Editing a nanobody against a DUF3892 domain-containing protein

Target, a DUF3892 domain-containing protein: MNSAEREEVVAVRKNDEGDIIAFKFATGREVDYKEAQLMAKAEQINNVSVIKGKDGDDHLRSNPDGTKANNLDQLPLF

Starting nanobody binder, numbered sequentially along its chain: QVQLVESGGGLVQAEGSLRLSCLVSGDIPKFLLLGWYRQAPGKQREFVARILPEGNIGYADSVRGRFTISKDNSKKTLYLQMGSLQPEDTAVYYCRLIDDNDYWGQGTQVTVSS

Computed backbone of the complex, before any changes:
């Protein structure tokens, strides 16, 4: 019901291996990957979920919506 | 194991103030999200405020400017300072802690009379 603090991801930062290490929100707020995991568990990021990988570790994924523009890997870099 | 116990609720007149406390006990993780949520009668539980590990704070739009979340690590206590209270703030207020696990307190009642 109260979704006022649900953030929209508008950009990502990647390391040299191409892994996402940080997120930038439409509010201008920036968080690292581990903080984003906490926020996603708390349902505070629109269209981003935590899923359990085969290794047992938590991973962030965009919710399926059928467009590459909403894929986390396709977002602008910052 | 983590336990969360809220306190500080009560009856207050409109435009009044209250400070809620949430005592965190047990094996407290170093990297965690702390937050306040509330549930009014007949409604779904809703987000109020949060603190991220590096200090980023977020508020629901309905409370921004009136409520202040803070923590005291030495006392293992999360606070919610509530000001300019209105009848629509009446709810059970819950403390939440998220790390690898998701923990909730039992809640404290806040009632704002007009």
């Amino acid at each position: 019901m109260n979704s006022a603090e649900r953030e929209e991801v508008v950009a990502v930062r990647k390391n040299d291996e191409g892994d996402i290490i940080a997120f930038k929100f439409a509010t201008g707020r920036e968080v690292d990957y581990k903080e984003a995991q906490l926020m996603a568990k708390a349902e505070q990021i629109n269209n981003v979920s935590v899923i359990k990988g085969k290794d047992g570790d938590d991973h962030l994924r965009s919710n399926p919506d059928g467009t590459k523009a909403n894929n986390l890997d396709q977002l602008p870099l910052f | 194991q983590v336990q969360l116990v809220e306190s500080g609720g009560g009856l207050v007149q409109a435009e009044g103030s209250l400070r809620l406390s949430c005592l965190v006990s047990g094996d407290i993780p170093k990297f965690l999200l702390l937050g306040w949520y509330r549930q009014a009668p007949g409604k779904q539980r809703e987000f109020v405020a949060r603190i991220l590990p590096e200090g980023n704070i977020g508020y629901a739009d309905s409370v921004r400017g009136r409520f202040t979340i803070s923590k005291d690590n030495s006392k293992k206590t999360l606070y919610l300072q509530m000001g300019s209270l209105q009848p629509e703030d009446t709810a059970v207020y819950y403390c939440r802690l998220i790390d690898d696990n998701d923990y909730w307190g039992q809640g404290t009642q806040v009632t704002v009379s007009s």

All structures and binding effects described here are predicted by a model, not measured in experiments.

Q: The binder's CDR1 Phe31 rests against target Lys34, Glu35 and Leu38, and its CDR3 Ile98 against target Lys41 and Ala42. What do Phe31Leu and Ile98Leu do?

A: The mutant ranks about level with the starting design, which stays the reference. Leu31 keeps only Lys34, while Leu98 keeps both partners. Leucine seems an adequate hydrophobic substitute on this helical surface.

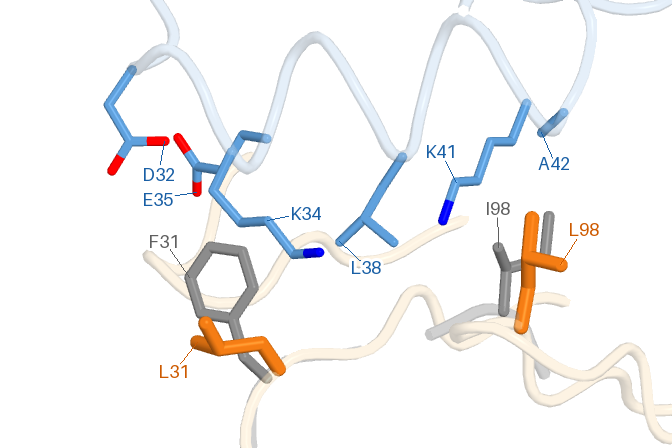
Phe31Leu and Ile98Leu near target Lys34, Leu38 and Lys41, with old side chains gray, new ones orange and target residues blue. Dashes in these pictures mark polar contacts in a single prediction; the text counts only contacts that most of the models share.

Q: What about Leu33Arg with Asp100Tyr? CDR1 Leu33 touches target Leu38, and CDR3 Asp100 lies near the similarly charged target Asp58.

A: The pair is computed to be unfavorable. The model cannot place this mutant reliably, but a charged arginine may be a poor neighbor for nonpolar Leu38.

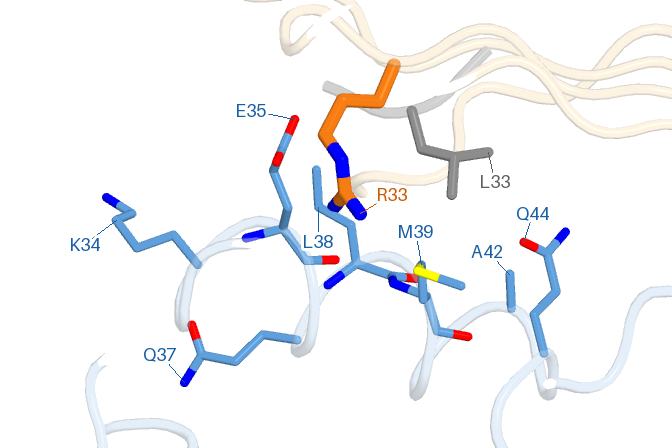
Leu33Arg overlaid on the reference pose, near target Leu38, Ala42 and Gln44.

Q: What if Leu33Arg comes with the CDR2 edits Glu54Val and Tyr59Phe? Glu54 sits near acidic target Asp32 and Glu35, touching the latter and making a backbone hydrogen bond to it. Tyr59's backbone bonds to target Glu5.

A: This mutant ranks lower and has no dependable bound structure. Arg33, shared with the previous mutant, is a suspect, though it is never tested alone.

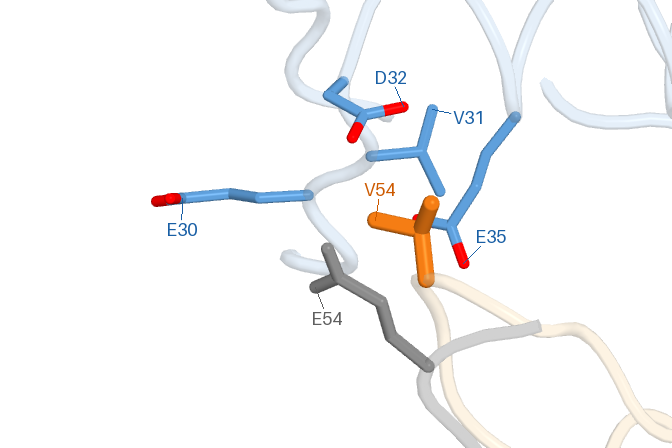
Glu54Val overlaid on the reference pose, near target Asp32 and Glu35.

Q: CDR2 Arg50 forms a salt bridge with target Glu7 and a hydrogen bond with target Gln44, close to the positive target Arg29. Binder Leu52 touches target Met39. How do Arg50Tyr and Leu52Asn fare?

A: By the model, binding becomes less likely. The new contacts are uncertain, but giving up both a charge pair and a hydrophobic side chain is a plausible cost.

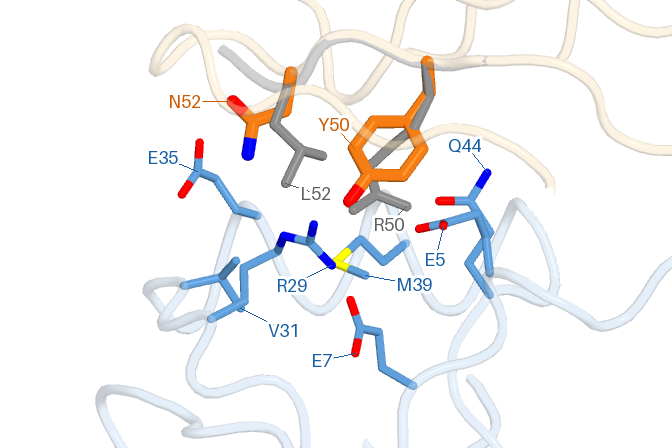
Arg50Tyr and Leu52Asn overlaid on the reference pose, near target Glu7, Met39 and Gln44.

Q: What comes of Phe31Leu, Leu33Phe and Gly55Thr? Both CDR1 residues lean on the target helix around Leu38, while CDR2 Gly55 has no lasting contact.

A: The mutant ranks far higher and becomes the reference. Leu31 touches target Lys34 and Leu38, Phe33 reaches target Ala42 and Gln44, and Thr55's backbone bonds to target Arg29. Nearby, binder Leu52 gains contact with Leu38 and binder Asn56 bonds to target Glu35, while binder Pro53 loses its packing and Glu54 its backbone bond. Since Phe31Leu appeared in a neutral mutant, the longer reach of Phe33 or the resettled CDR2 is the likelier cause.

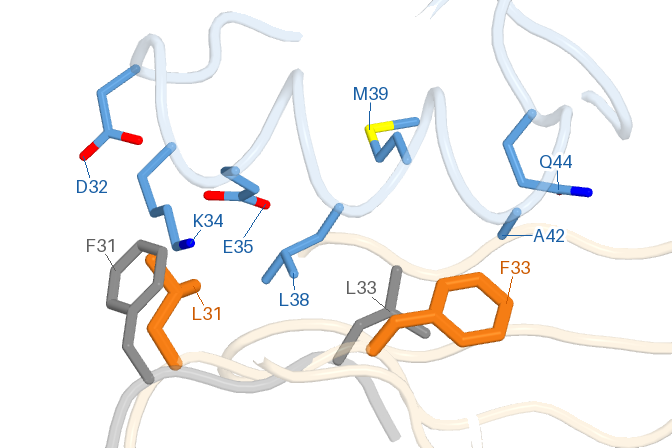
Phe31Leu and Leu33Phe near target Lys34, Leu38, Ala42 and Gln44.

Q: CDR2 Asn56 now hydrogen bonds to target Arg29 and Glu35, and CDR3 Arg96 grazes target Lys41 and Ala42. What do Asn56Arg and Arg96Ser do?

A: They are computed to be strongly unfavorable, and no reliable complex emerges. A long, positive side chain may fit poorly where a short amide links two oppositely charged residues.

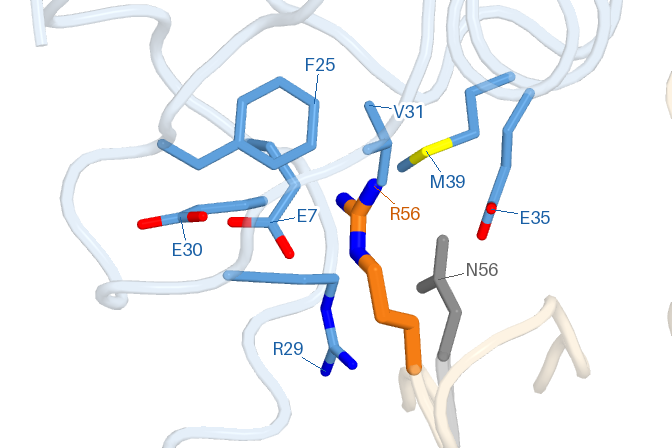
Asn56Arg overlaid on the reference pose, near target Arg29 and Glu35.

Q: How about Ile57Leu with Arg96Leu? CDR2 Ile57 bonds to target Arg29 through its backbone, and binder Arg96 lies at the fringe of the interface.

A: This mutant ranks far lower. Leu57 keeps the bond, Leu96 has no stable contact, and framework Tyr37 gains a bond to the backbone of target Ala42. These contacts do not explain the drop.

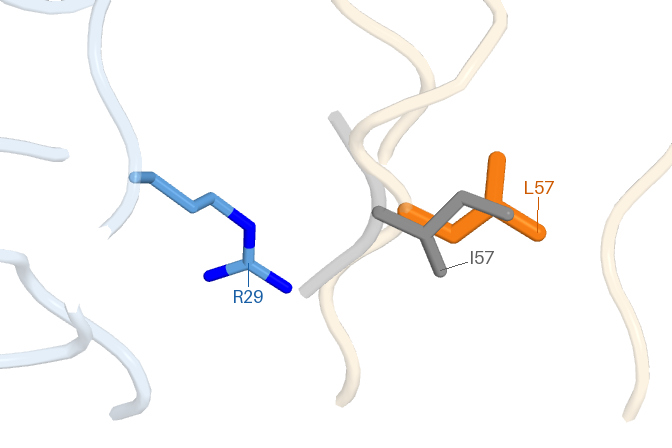
Ile57Leu beside target Arg29.

Q: What follows from Asn56Gln, Ile98Tyr and Asp99Val? Asn56 links target Arg29 and Glu35, Ile98 lies against target Lys41 and Ala42, and CDR3 Asp99 brushes target Leu38 and Lys41.

A: The model finds binding much less likely and settles on no clear arrangement. The larger residues at 56 and 98 may crowd their sites, though the blame cannot be divided.

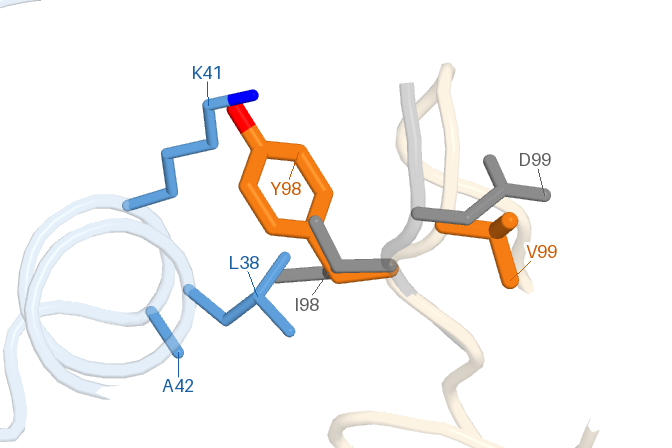
Ile98Tyr and Asp99Val overlaid on the reference pose, near target Leu38, Lys41 and Ala42.

Q: Ile57Val and Ile98Val each remove a carbon, the first beside target Arg29 and the second against target Lys41 and Ala42. What is the effect?

A: The mutant ranks lower. Val57 keeps its backbone bond, but Val98 loses Ala42, perhaps because it is too short. Bonds from binder Thr55 to target Arg29 and binder Asn56 to target Glu35 also disappear.

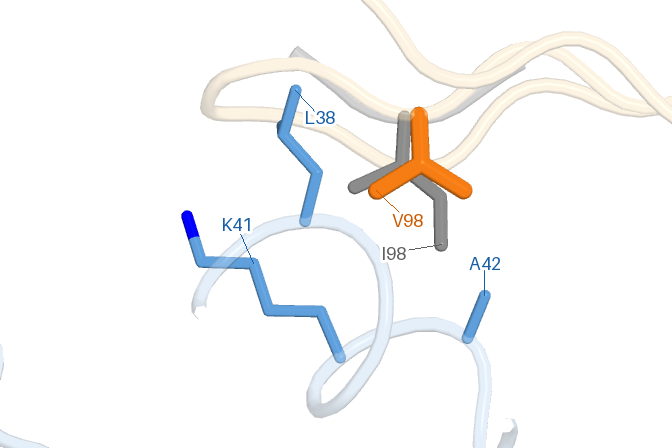
Ile98Val near target Leu38, Lys41 and Ala42.

Q: In CDR2, Asn56 bonds to target Arg29 and Glu35, and Gly58 skims target loop residues Ser3 and Ala4. How do Asn56Val and Gly58Ile fare?

A: The combination is computed to be very unfavorable, with no trustworthy placement. Valine cannot make the amide's hydrogen bonds, and isoleucine may be too bulky beside the loop.

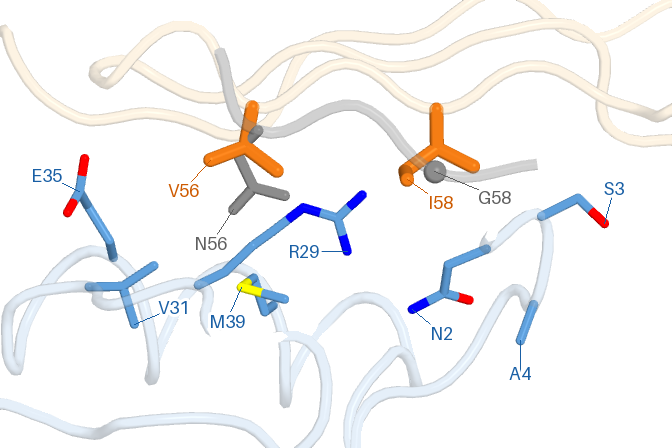
Asn56Val and Gly58Ile near target Ser3, Ala4, Arg29 and Glu35.

Q: What about Leu32Val with Gly58Ala? CDR1 Leu32 only just reaches target Leu38, as Gly58 does target Ser3 and Ala4.

A: This mutant ranks higher, and both edits pass into the reference. Val32 still grazes Leu38, and Ala58 has no persistent partner. The contacts do not account for the gain, which might come from the shape of the binder's own loops.

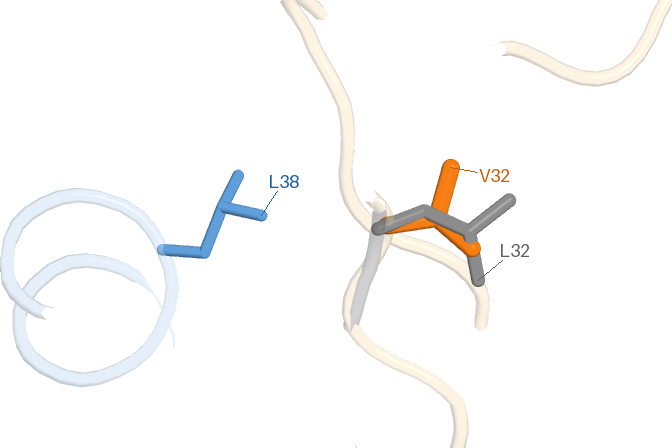
Leu32Val beside target Leu38.

Q: What do Phe33Trp, Asn56Asp and Asp100Glu do? Phe33 covers target Ala42 and Gln44, Asn56 bonds to target Arg29 and Glu35, and Asp100 now brushes target Lys41.

A: The mutant is less likely to bind, by the model. Trp33 adds contact with target Leu38 and a bond to Gln44, Asp56 forms a salt bridge with Arg29 but loses Glu35, and Glu100 stays peripheral. Elsewhere, binder Arg50 loses its salt bridge, Thr55 its backbone bond and Phe47 its contact with Gln44. The local gains seem to come at the expense of neighbors.

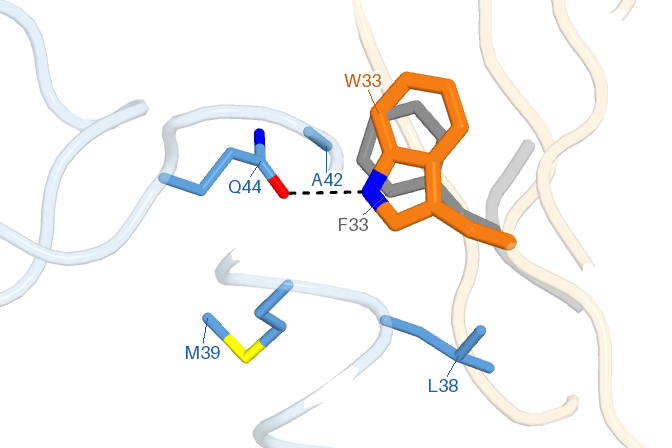
Phe33Trp near target Leu38, Met39, Ala42 and Gln44.

Q: Neither CDR1 Pro29 nor CDR2 Pro53 holds a steady contact with the target. What happens with Pro29Ser and Pro53Ser?

A: The pair is computed to be favorable and joins the reference. Ser29 still has no steady partner, Ser53 lightly touches target Glu35, and binder Asn56 loses its bond to target Arg29. The contacts offer little explanation, but removing rigid prolines may let the loops settle more easily.

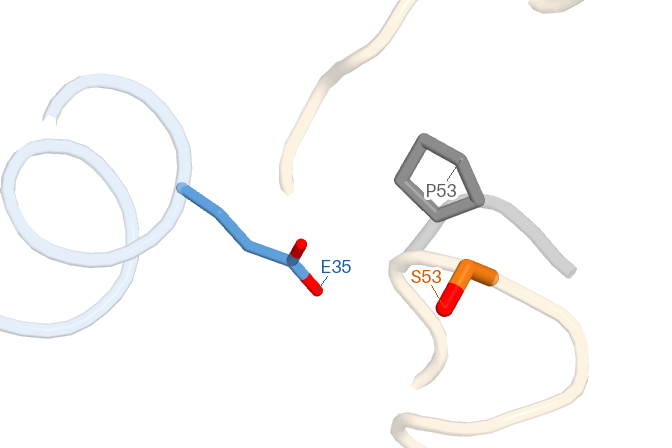
Pro53Ser beside target Glu35.

Q: Binder Leu52 now nestles among target Glu35, Leu38 and Met39, and binder Ile57 has its backbone bond to target Arg29. How do Leu52Tyr and Ile57Glu fare?

A: The mutant ranks far lower. Tyr52 keeps Leu38 and Met39 and bonds to the latter's backbone, Glu57 keeps its bond, and binder Asn56 regains one to Arg29. However, binder Thr55 loses its bond to Arg29, and binder Arg50 its bond to the backbone of target Glu5. The larger ring or the new charge may displace CDR2.

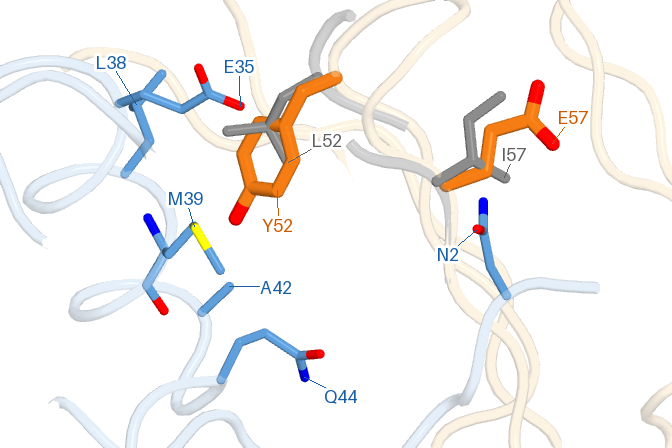
Leu52Tyr and Ile57Glu with target Glu35, Leu38 and Met39.

Q: What comes of Leu31Asn, Arg50Asn and Ile57Leu? Leu31 lies along target Lys34, Glu35 and Leu38, Arg50 engages target Glu5, Glu7 and Gln44, and Ile57 bonds to target Arg29.

A: Binding is much less likely, by the model. Asn31 and Leu57 hardly reach the target, and Asn50 bonds to Arg29 and Gln44 without a salt bridge. Binder Asn56 gains hydrogen bonds, while binder Phe47, Leu52 and Thr55 lose contacts. The new polar links probably cannot replace the lost packing and charge pairing.

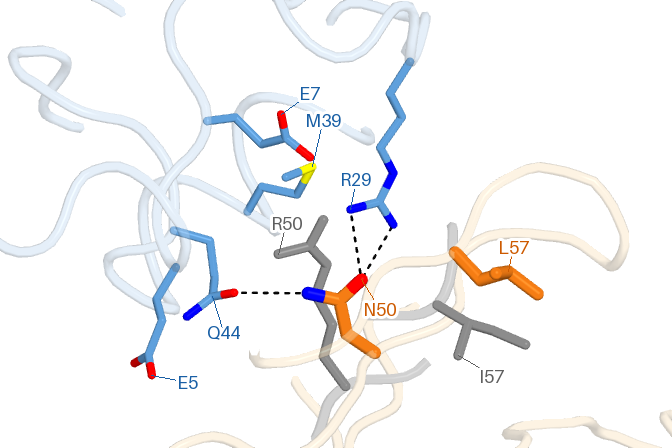
Arg50Asn and Ile57Leu near target Glu5, Glu7, Arg29 and Gln44.

Q: Binder Asn56 touches target Arg29 and bonds to target Glu35, and binder Asp100 now forms a salt bridge with target Lys34. What do Asn56Arg and Asp100Lys do?

A: They are computed to be strongly unfavorable. Arg56 pairs with Glu35 and bonds to the backbone of target Glu30, but Lys100 loses Lys34 and merely grazes target Lys41. Binder Arg50 loses its links to target Glu5 and Glu7, and binder Thr55 its backbone bond. The new charge pair appears to cost more than it brings.

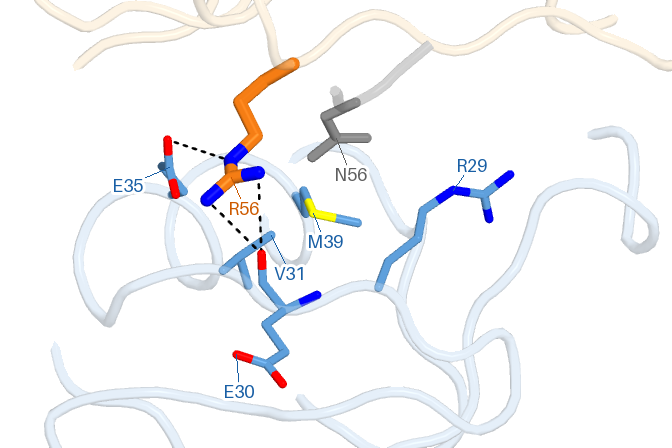
Asn56Arg near target Arg29, Glu30 and Glu35.

The best design overall carries Pro29Ser, Phe31Leu, Leu32Val, Leu33Phe, Pro53Ser, Gly55Thr and Gly58Ala. It ranks far higher than the start, and its interface is predicted with confidence.

Its sequence: QVQLVESGGGLVQAEGSLRLSCLVSGDISKLVFLGWYRQAPGKQREFVARILSETNIAYADSVRGRFTISKDNSKKTLYLQMGSLQPEDTAVYYCRLIDDNDYWGQGTQVTVSS

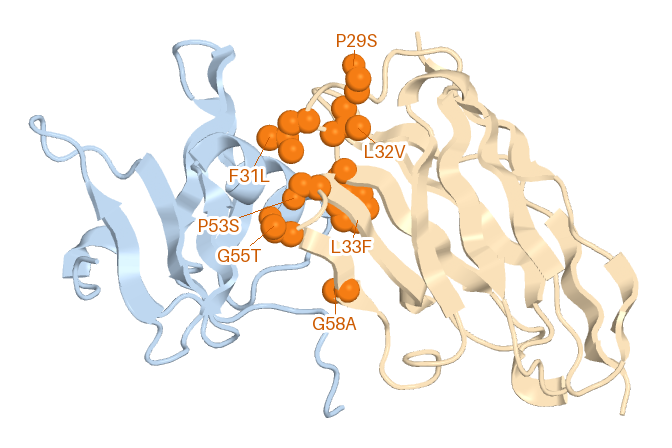
The whole final complex, with the target pale blue, the binder pale orange and side chains that differ from the start as orange spheres.

What this target wants must be inferred, since every mutant combines edits. Along the target's helical face from Lys34 to Ala42, the predictions favor hydrophobic binder residues of fitting size: leucine at 31 and 52, phenylalanine at 33, and isoleucine or perhaps leucine at 98. Among polar contacts, they favor binder Arg50 facing target Glu7 and Gln44, a short, neutral Asn56 between target Arg29 and Glu35, and backbone bonds from binder Thr55 and Ile57 to target Arg29. Framework Phe47 against target Glu5 and Gln44, and CDR3 Asp99 and Asp100 at target Lys41 and Lys34, complete the interface. At its margins, they favor serine at binder positions 29 and 53, valine at 32 and alanine at 58.

The predictions disfavor mutants with arginine or tryptophan at 33, tyrosine or valine at 98, or any tested replacement of binder Arg50, Leu52, Asn56, Ile57, Arg96 or Asp100. They also argue against adding a hydrogen bond or salt bridge at the price of the contacts CDR2 already makes.